A protein surface that mixes greasy side chains with charged and polar ones poses a double problem: a binder has to cover the first kind without stranding the second away from water. The site here, on a ribosomal protein acetylating enzyme from Fructilactobacillus florum, was such a surface, and the binder was a helical miniprotein of 71 residues. All structures and effects described came from prediction rather than measurement, and may not reflect real binding.

Target sequence: MSPIKIDHELSLRLPDVASDAPALFAQLAASRTTIAKWLPWADQITSPEQEATFLRMSKQDRGLLLVITADQRPVGMVSFNRFMNEQREAEVGYWLGNQVTGRGIMHRSLQALCEYGFANYPLEKIWVKVAVDNVASNAVVRGAGFQLKTVKPQALELHGRFHDENWWLLQATDFKPKRVSEKG

Starting binder: MEREREIYERIRREFREGKLNFFEAAEGILGLNEALEILEEAEKTEETEKLKEKVDDLADEIMDNFFRLNR

Modelled complex:
């Protein structure tokens, strides 16, 4: 898979485990409290070696995990965590280091992942599931063109407590007819 | 190929029983998948392809468990 170039500063690419694991671990460690609040797995990666094991595993499973690079530096990840092939659906996960938030990076990265997914996989639907109270993540998903489809009560367990979960949907048909400015 | 099948069954059992954490299970899967890729390059068989698909299924289960917020 060739890198997905979003613009001059931003791209998505497959992990280079040796170089990316230390860099991504540093981003994760610097942002751990914020990330782990909503993504408890972040607490399970406590060394660059564990990050490397995770990256190797992500290349063996049937998901797709891409490193977000800003100015050629790894700053986070976007992924199709799960393909539901019989349903022609996928579920997305993501995270970004705290020092690079507020620059539209995740918004653009999520759009690029979805564009790649619809173009390269037989997908009809892409889902993002976000805790209702995760204001920043819900704003990213809405800004990327997802439609809130349903709210699932108590669907998400975080740190021993259940949370309501927004199920956001992007359909292939909605993605293709987005060019409103081209009418005419 | 019998050794590779036995390794798969042990990883699957021990992971589901909670005896392996994510990293222990992942190292087992990575090693097993490397062995199966070598066997497949030497001789592509229906048996090897079938076990490789089972290993892929287990890898998906291990990753899904890691990402699940209620685990």
């Amino acid at each position: 898979m060739s890198p997905i170039k979003i613009d001059h500063e931003l791209s998505l690419r497959l992990p280079d485990v040796a170089s990316d694991a230390p860099a991504l671990f540093a981003q994760l460690a610097a942002s751990r409290t914020t990330i782990a609040k909503w993504l408890p797995w972040a607490d399970q990666i406590t060394s660059p070696e564990q990050e490397a094991t995770f990256l190797r595993m992500s290349k063996q499973d049937r998901g797709l995990l891409l490193v977000i690079t800003a100015d050629q530096r790894p700053v986070g990840m976007v992924s199709f965590n799960r393909f539901m092939n019989e349903q022609r659906e996928a579920e997305v996960g993501y995270w970004l280091g705290n020092q690079v938030t507020g620059r539209g990076i995740m918004h653009r990265s999520l759009q690029a992942l979805c564009e790649y997914g619809f173009a390269n996989y037989p997908l009809e639907k892409i889902w993002v599931k976000v805790a209702v109270d995760n204001v920043a993540s819900n704003a990213v998903v809405r800004g990327a063109g997802f439609q809130l489809k349903t709210v699932k009560p108590q669907a998400l367990e975080l740190h021993g407590r259940f949370h309501d979960e927004n199920w956001w949907l992007l359909q292939a048909t909605d993605f293709k007819p987005k060019r409103v400015s081209e009418k005419g | 190929m019998e050794r590779e099948r036995e390794i798969y069954e042990r990883i699957r059992r021990e992971f589901r029983e909670g005896k392996l954490n994510f990293f222990e299970a992942a190292e087992g899967i990575l090693g097993l998948n490397e062995a199966l890729e070598i066997l497949e390059e030497a001789e592509k068989t229906e048996e090897t392809e079938k076990l490789k698909e089972k290993v892929d299924d287990l890898a998906d289960e291990i990753m899904d468990n890691f990402f699940r917020l209620n685990r």

In the starting model, the binder's second and third helices lay against the target. Binder residues Phe22, Phe23, Leu30, Ile62, Met63, Phe66 and Phe67 covered a patch that included the target's Ile45, Phe54 and Met57, while binder aspartates paired with the target's Arg62 and Arg82. Each mutant was made from the best design so far, the working design, and compared with it.

The first mutant, with serine in place of Glu53, was predicted to be just as able to bind the target. This glutamate on the third helix had no steady contact, and the serine only grazed the target's Arg62, so little was at stake. Glu53 stayed.

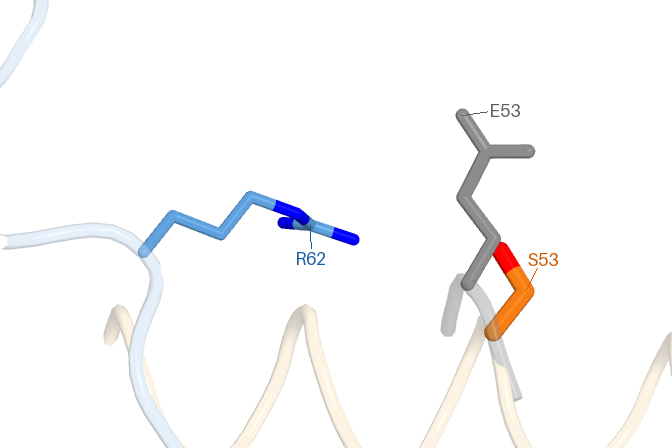
Serine in place of Glu53 near the target's Arg62, with the old side chain gray, the new one orange and target residues blue. Dashes in these pictures mark polar contacts in a single prediction; a bond that most other predictions lack is treated as absent in the text.

With lysine in place of Glu27, on the second helix, the binder ended up stronger in the prediction. The glutamate had hydrogen-bonded to the target's Thr53, whereas the lysine found no lasting partner. Elsewhere, binder Asp56 gained a salt bridge to target Lys59 and binder Asp60 settled against target Arg82, while binder Leu30 and Asn33 lost touch with target Gln60. These exchanges did not clearly explain the gain, but the mutant became the working design.

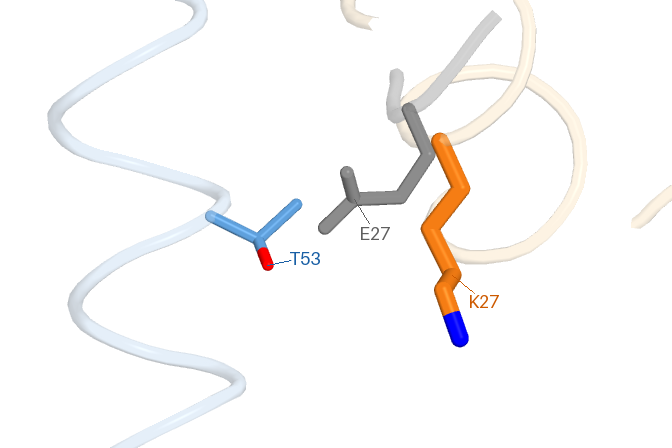
Lysine in place of Glu27, beside the target's Thr53.

Glutamate in place of Ile62 sharply diminished the predicted affinity. The isoleucine, on the third helix, had rested on the target's Met57; with glutamate, no reliable bound arrangement emerged. Burying a carboxylate against a nonpolar side chain strips away its water with nothing in return, which probably accounted for the loss. The mutation was dropped.

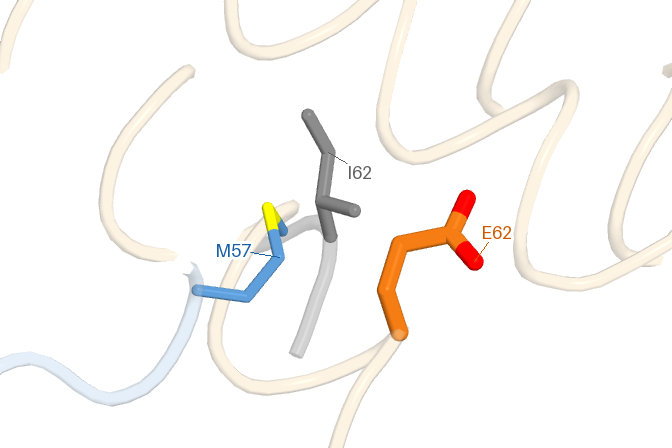
Glutamate in place of Ile62, with the target's Met57.

The computed effect of methionine in place of Leu30 was detrimental. From the second helix, leucine had reached the target's Arg56 and Met57, but methionine kept only Arg56. An unbranched, flexible chain may have filled this space less well, and leucine was kept.

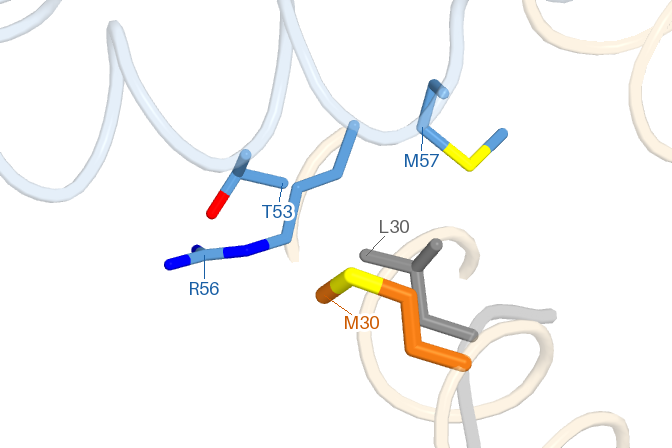
Methionine in place of Leu30, near the target's Thr53, Arg56 and Met57.

Alanine in place of Leu69 was expected to leave binding much as it was. In the binder's terminal loop, leucine had only brushed the target's Glu157, and alanine lay against the target's Pro40 instead. The large side chain seemed dispensable, but with no gain the working design stood.

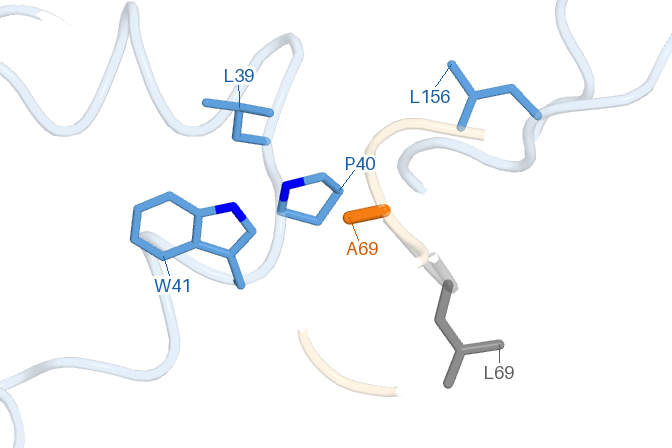
Alanine in place of Leu69 near the target's Leu39, Pro40, Trp41 and Leu156, with the old binder overlaid on the new pose.

Tyrosine in place of Phe23, together with glutamine in place of Met63, gave a far weaker binder in the model. On the second helix, Phe23 had touched the target's Gln44, Ile45, Gln50 and Thr53; tyrosine hydrogen-bonded to the Gln44 backbone but lost Ile45. On the third, Met63 had covered the target's Phe54 and Met57, and glutamine kept only Met57. Both mutations brought polar groups to greasy surface, a plausible cost, though their shares could not be separated. Neither was kept.

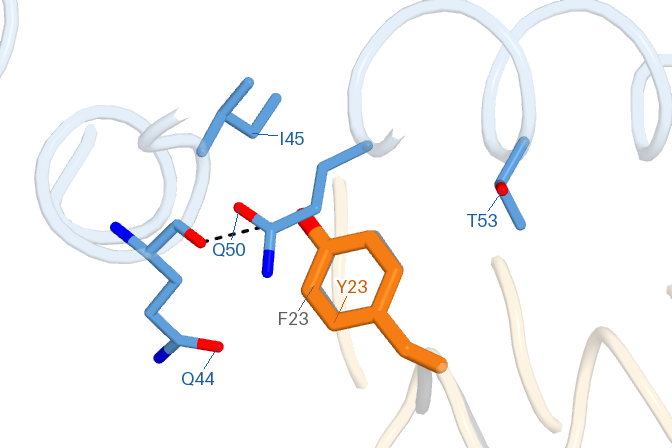
Tyrosine in place of Phe23, among the target's Gln44, Ile45, Gln50 and Thr53.

Predicted affinity fell with isoleucine in place of Phe23 and tryptophan in place of Asp64. The smaller isoleucine held the target's Gln50 and Thr53 but no longer reached Gln44 or Ile45. Tryptophan, on the third helix, still leaned on the target's Arg82 but could not make the aspartate's salt bridge. Either loss might have outweighed the contacts regained with target Gln60, and the pair was discarded.

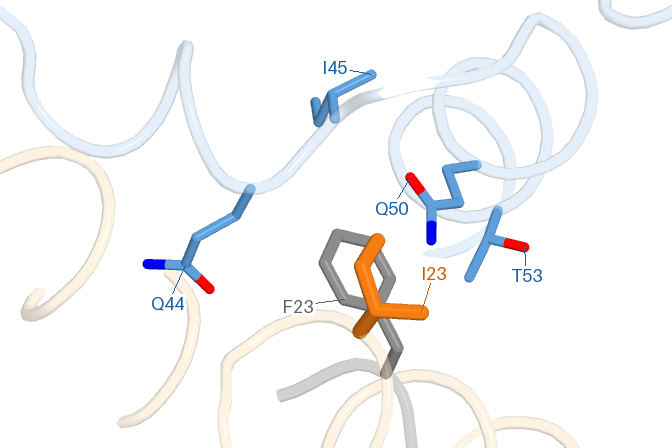
Isoleucine in place of Phe23, with the target's Gln44, Ile45, Gln50 and Thr53.

The modelled effect of lysine in place of Asp56 was favorable. This third-helix position gave up its salt bridge to the target's Lys59 and still lay against the target's Arg62, now with like charges close together. Local electrostatics therefore offered no explanation. However, binder Ile29 and Leu30 came into contact with target Gln60, and binder Asn33 hydrogen-bonded to it. Better seating of the second helix may have been the benefit, even though Leu30 left target Met57. Lys56 joined the working design.

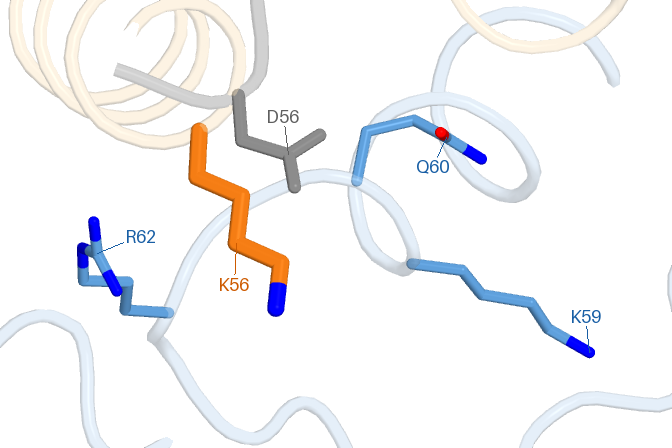
Lysine in place of Asp56, near the target's Lys59, Gln60 and Arg62.

Leucine in place of Phe22, combined with lysine in place of Phe23, was predicted to leave the binder far less able to bind. The two rings had spanned the target from Gln44 and Ile45 to Phe54 and Met57. Without them the binder shifted: leucine moved to the target's Pro40, Trp41 and Gln44, lysine scarcely reached Gln44, and binder Ile29 and Leu30 left target Gln60. The rings appeared to help anchor the second helix, at least as a pair, and both stayed.

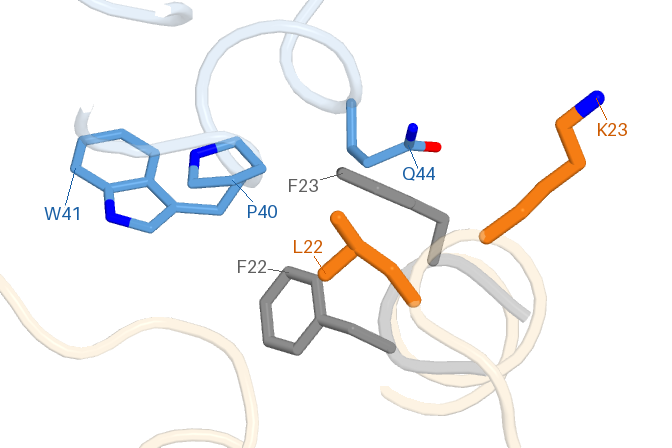
Leucine and lysine in place of Phe22 and Phe23 near the target's Pro40, Trp41 and Gln44, with the old binder overlaid on the new pose.

With aspartate in place of Glu53, the binder was expected to bind much like the working design. By now Glu53 made a salt bridge and a backbone hydrogen bond with the target's Arg62, and the shorter acid preserved both, although binder Asp60 lost its own bridge to that arginine. The mutation was not adopted.

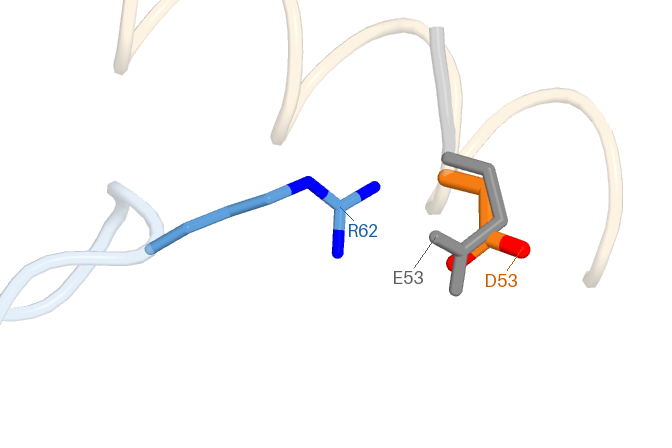
Aspartate in place of Glu53, beside the target's Arg62.

Methionine in place of Ile29 greatly reduced the computed affinity. Isoleucine, on the second helix, had touched the target's Met57 and Gln60, and methionine kept only Met57. The whole binder shifted, with its Phe22 leaving Met57 for the target's Ile45, Gln50 and Thr53. The compact, branched side chain had probably helped hold the helix in register, and it was retained.

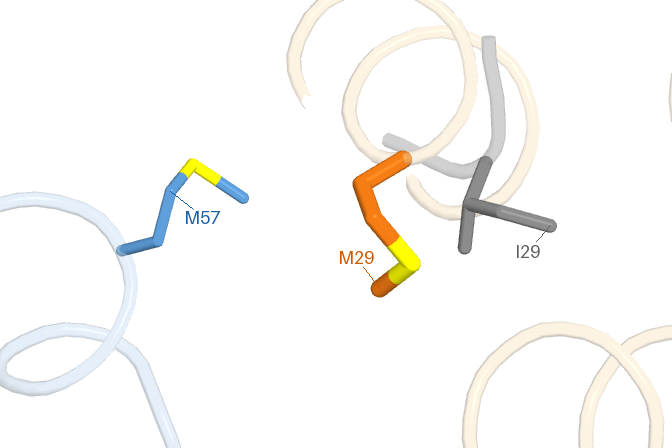
Methionine in place of Ile29 by the target's Met57, with the old binder overlaid on the new pose.

Isoleucine in place of Leu30, along with histidine in place of Asn70, had a favorable effect on predicted binding. Isoleucine kept leucine's contacts with the target's Arg56 and Gln60 and added Met57. In the terminal loop, asparagine had barely reached the target's Leu39, and histidine had no steady partner. The fuller packing was the likelier cause, but neither mutation was tested alone. Both entered the working design.

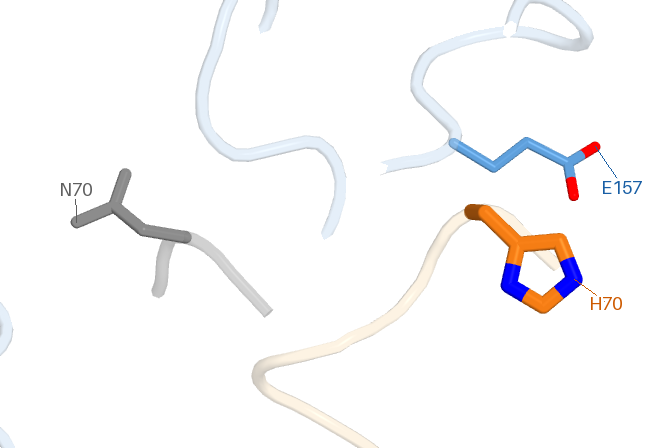
Histidine in place of Asn70 near the target's Glu157, with the old binder overlaid on the new pose.

Aspartate in place of Glu53, tried on this new background, was predicted to leave the binder about as able to bind. The backbone hydrogen bond to the target's Arg62 survived but the salt bridge did not, suggesting that this ion pair contributed little. Glutamate remained.

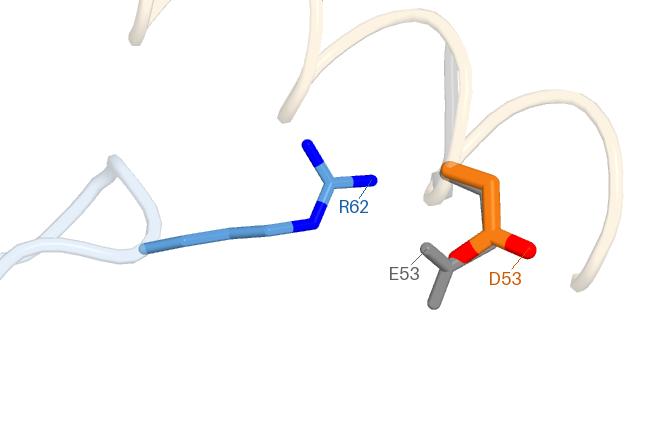
Aspartate in place of Glu53, again with the target's Arg62.

With arginine in place of Ile30, the modelled binder became much weaker. Isoleucine's contacts with the target's Arg56, Met57 and Gln60 vanished, and the binder slid, its Phe22 leaving Met57 and its Phe23 leaving Gln44 and Ile45. A long, positive side chain presumably suited neither the greasy methionine nor the like-charged Arg56. The mutant was set aside.

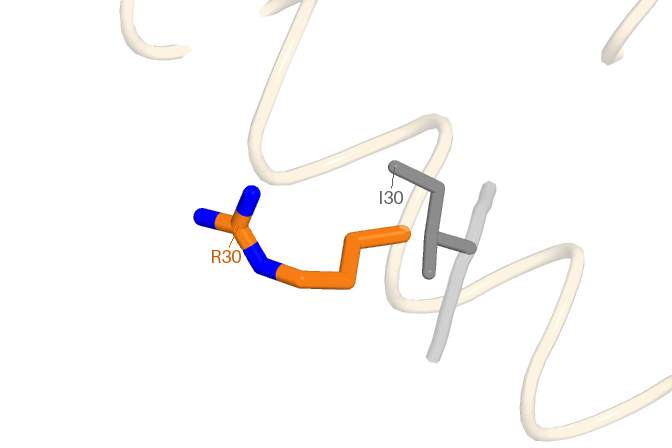
Arginine in place of Ile30, with the old binder overlaid on the new pose and no target residue near enough to draw.

Predicted affinity was retained with valine in place of Ile62. Valine rested on the target's Met57 just as isoleucine had. Set beside the glutamate mutant, this suggested that nonpolar character mattered more here than exact size. The working design was unchanged.

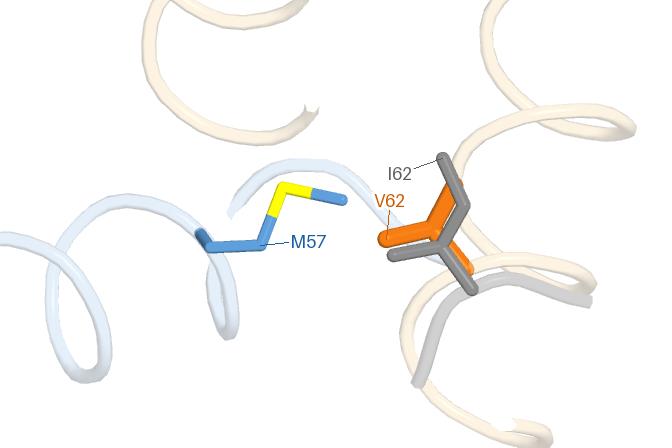
Valine in place of Ile62, against the target's Met57.

The computed effect of leucine in place of Phe67 was neutral. Near the end of the third helix, leucine met the same target residues as the ring had: Trp41, Phe54 and Asn81. Aromaticity seemed unnecessary, but without a gain Phe67 stayed.

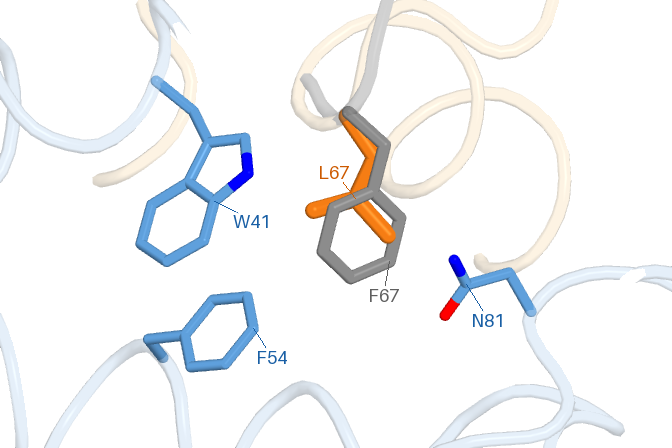
Leucine in place of Phe67, with the target's Trp41, Phe54 and Asn81.

Proline in place of His70 was expected to make little difference to binding. Neither residue held a steady contact, as befitted a position in a peripheral loop, and histidine was kept.

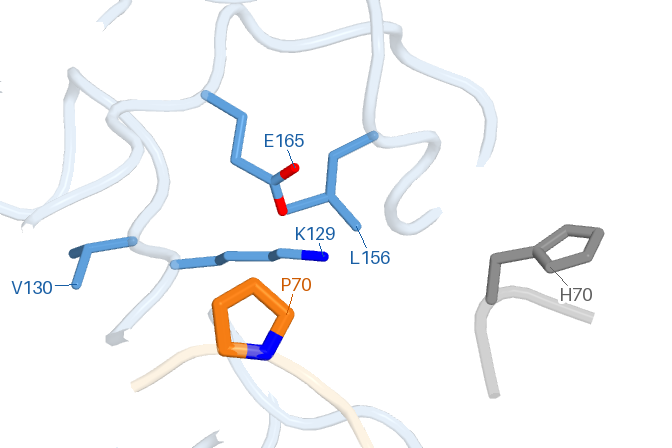
Proline in place of His70 near the target's Lys129, Val130, Leu156 and Glu165, with the old binder overlaid on the new pose.

The best design overall thus carried lysine in place of Glu27, isoleucine in place of Leu30, lysine in place of Asp56 and histidine in place of Asn70. It was predicted to bind far better than the starting binder, with a confidently modelled interface.

Final binder: MEREREIYERIRREFREGKLNFFEAAKGIIGLNEALEILEEAEKTEETEKLKEKVKDLADEIMDNFFRLHR

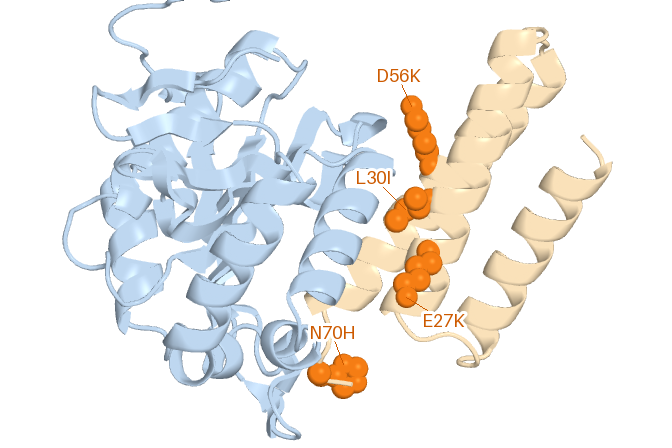
The final complex, with the target pale blue, the binder pale orange and side chains that differ from the start as orange spheres.

For this target, the predictions favored close nonpolar cover of Phe54 and Met57. On the binder, that meant phenylalanines at 22 and 23, branched side chains at 29 and 30 reaching Met57 and Gln60, isoleucine or valine at 62, and methionine at 63, although the evidence at 22, 23 and 63 came only from double mutants. Binder Phe66 and either phenylalanine or leucine at 67 extended the cover to the target's Trp41. Around this core, binder Asn33 hydrogen-bonded to target Gln60, Asp57 and Asp60 paired with target Arg62, and Asp64 with target Arg82, though none of these was changed alone. Lysine was preferred to the original acids at 27 and 56, while 53, 69 and 70 tolerated the substitutions tried. The predictions argued against charge at 30 or 62, methionine at 29 or 30, and combinations that put smaller or more polar side chains on the central greasy patch.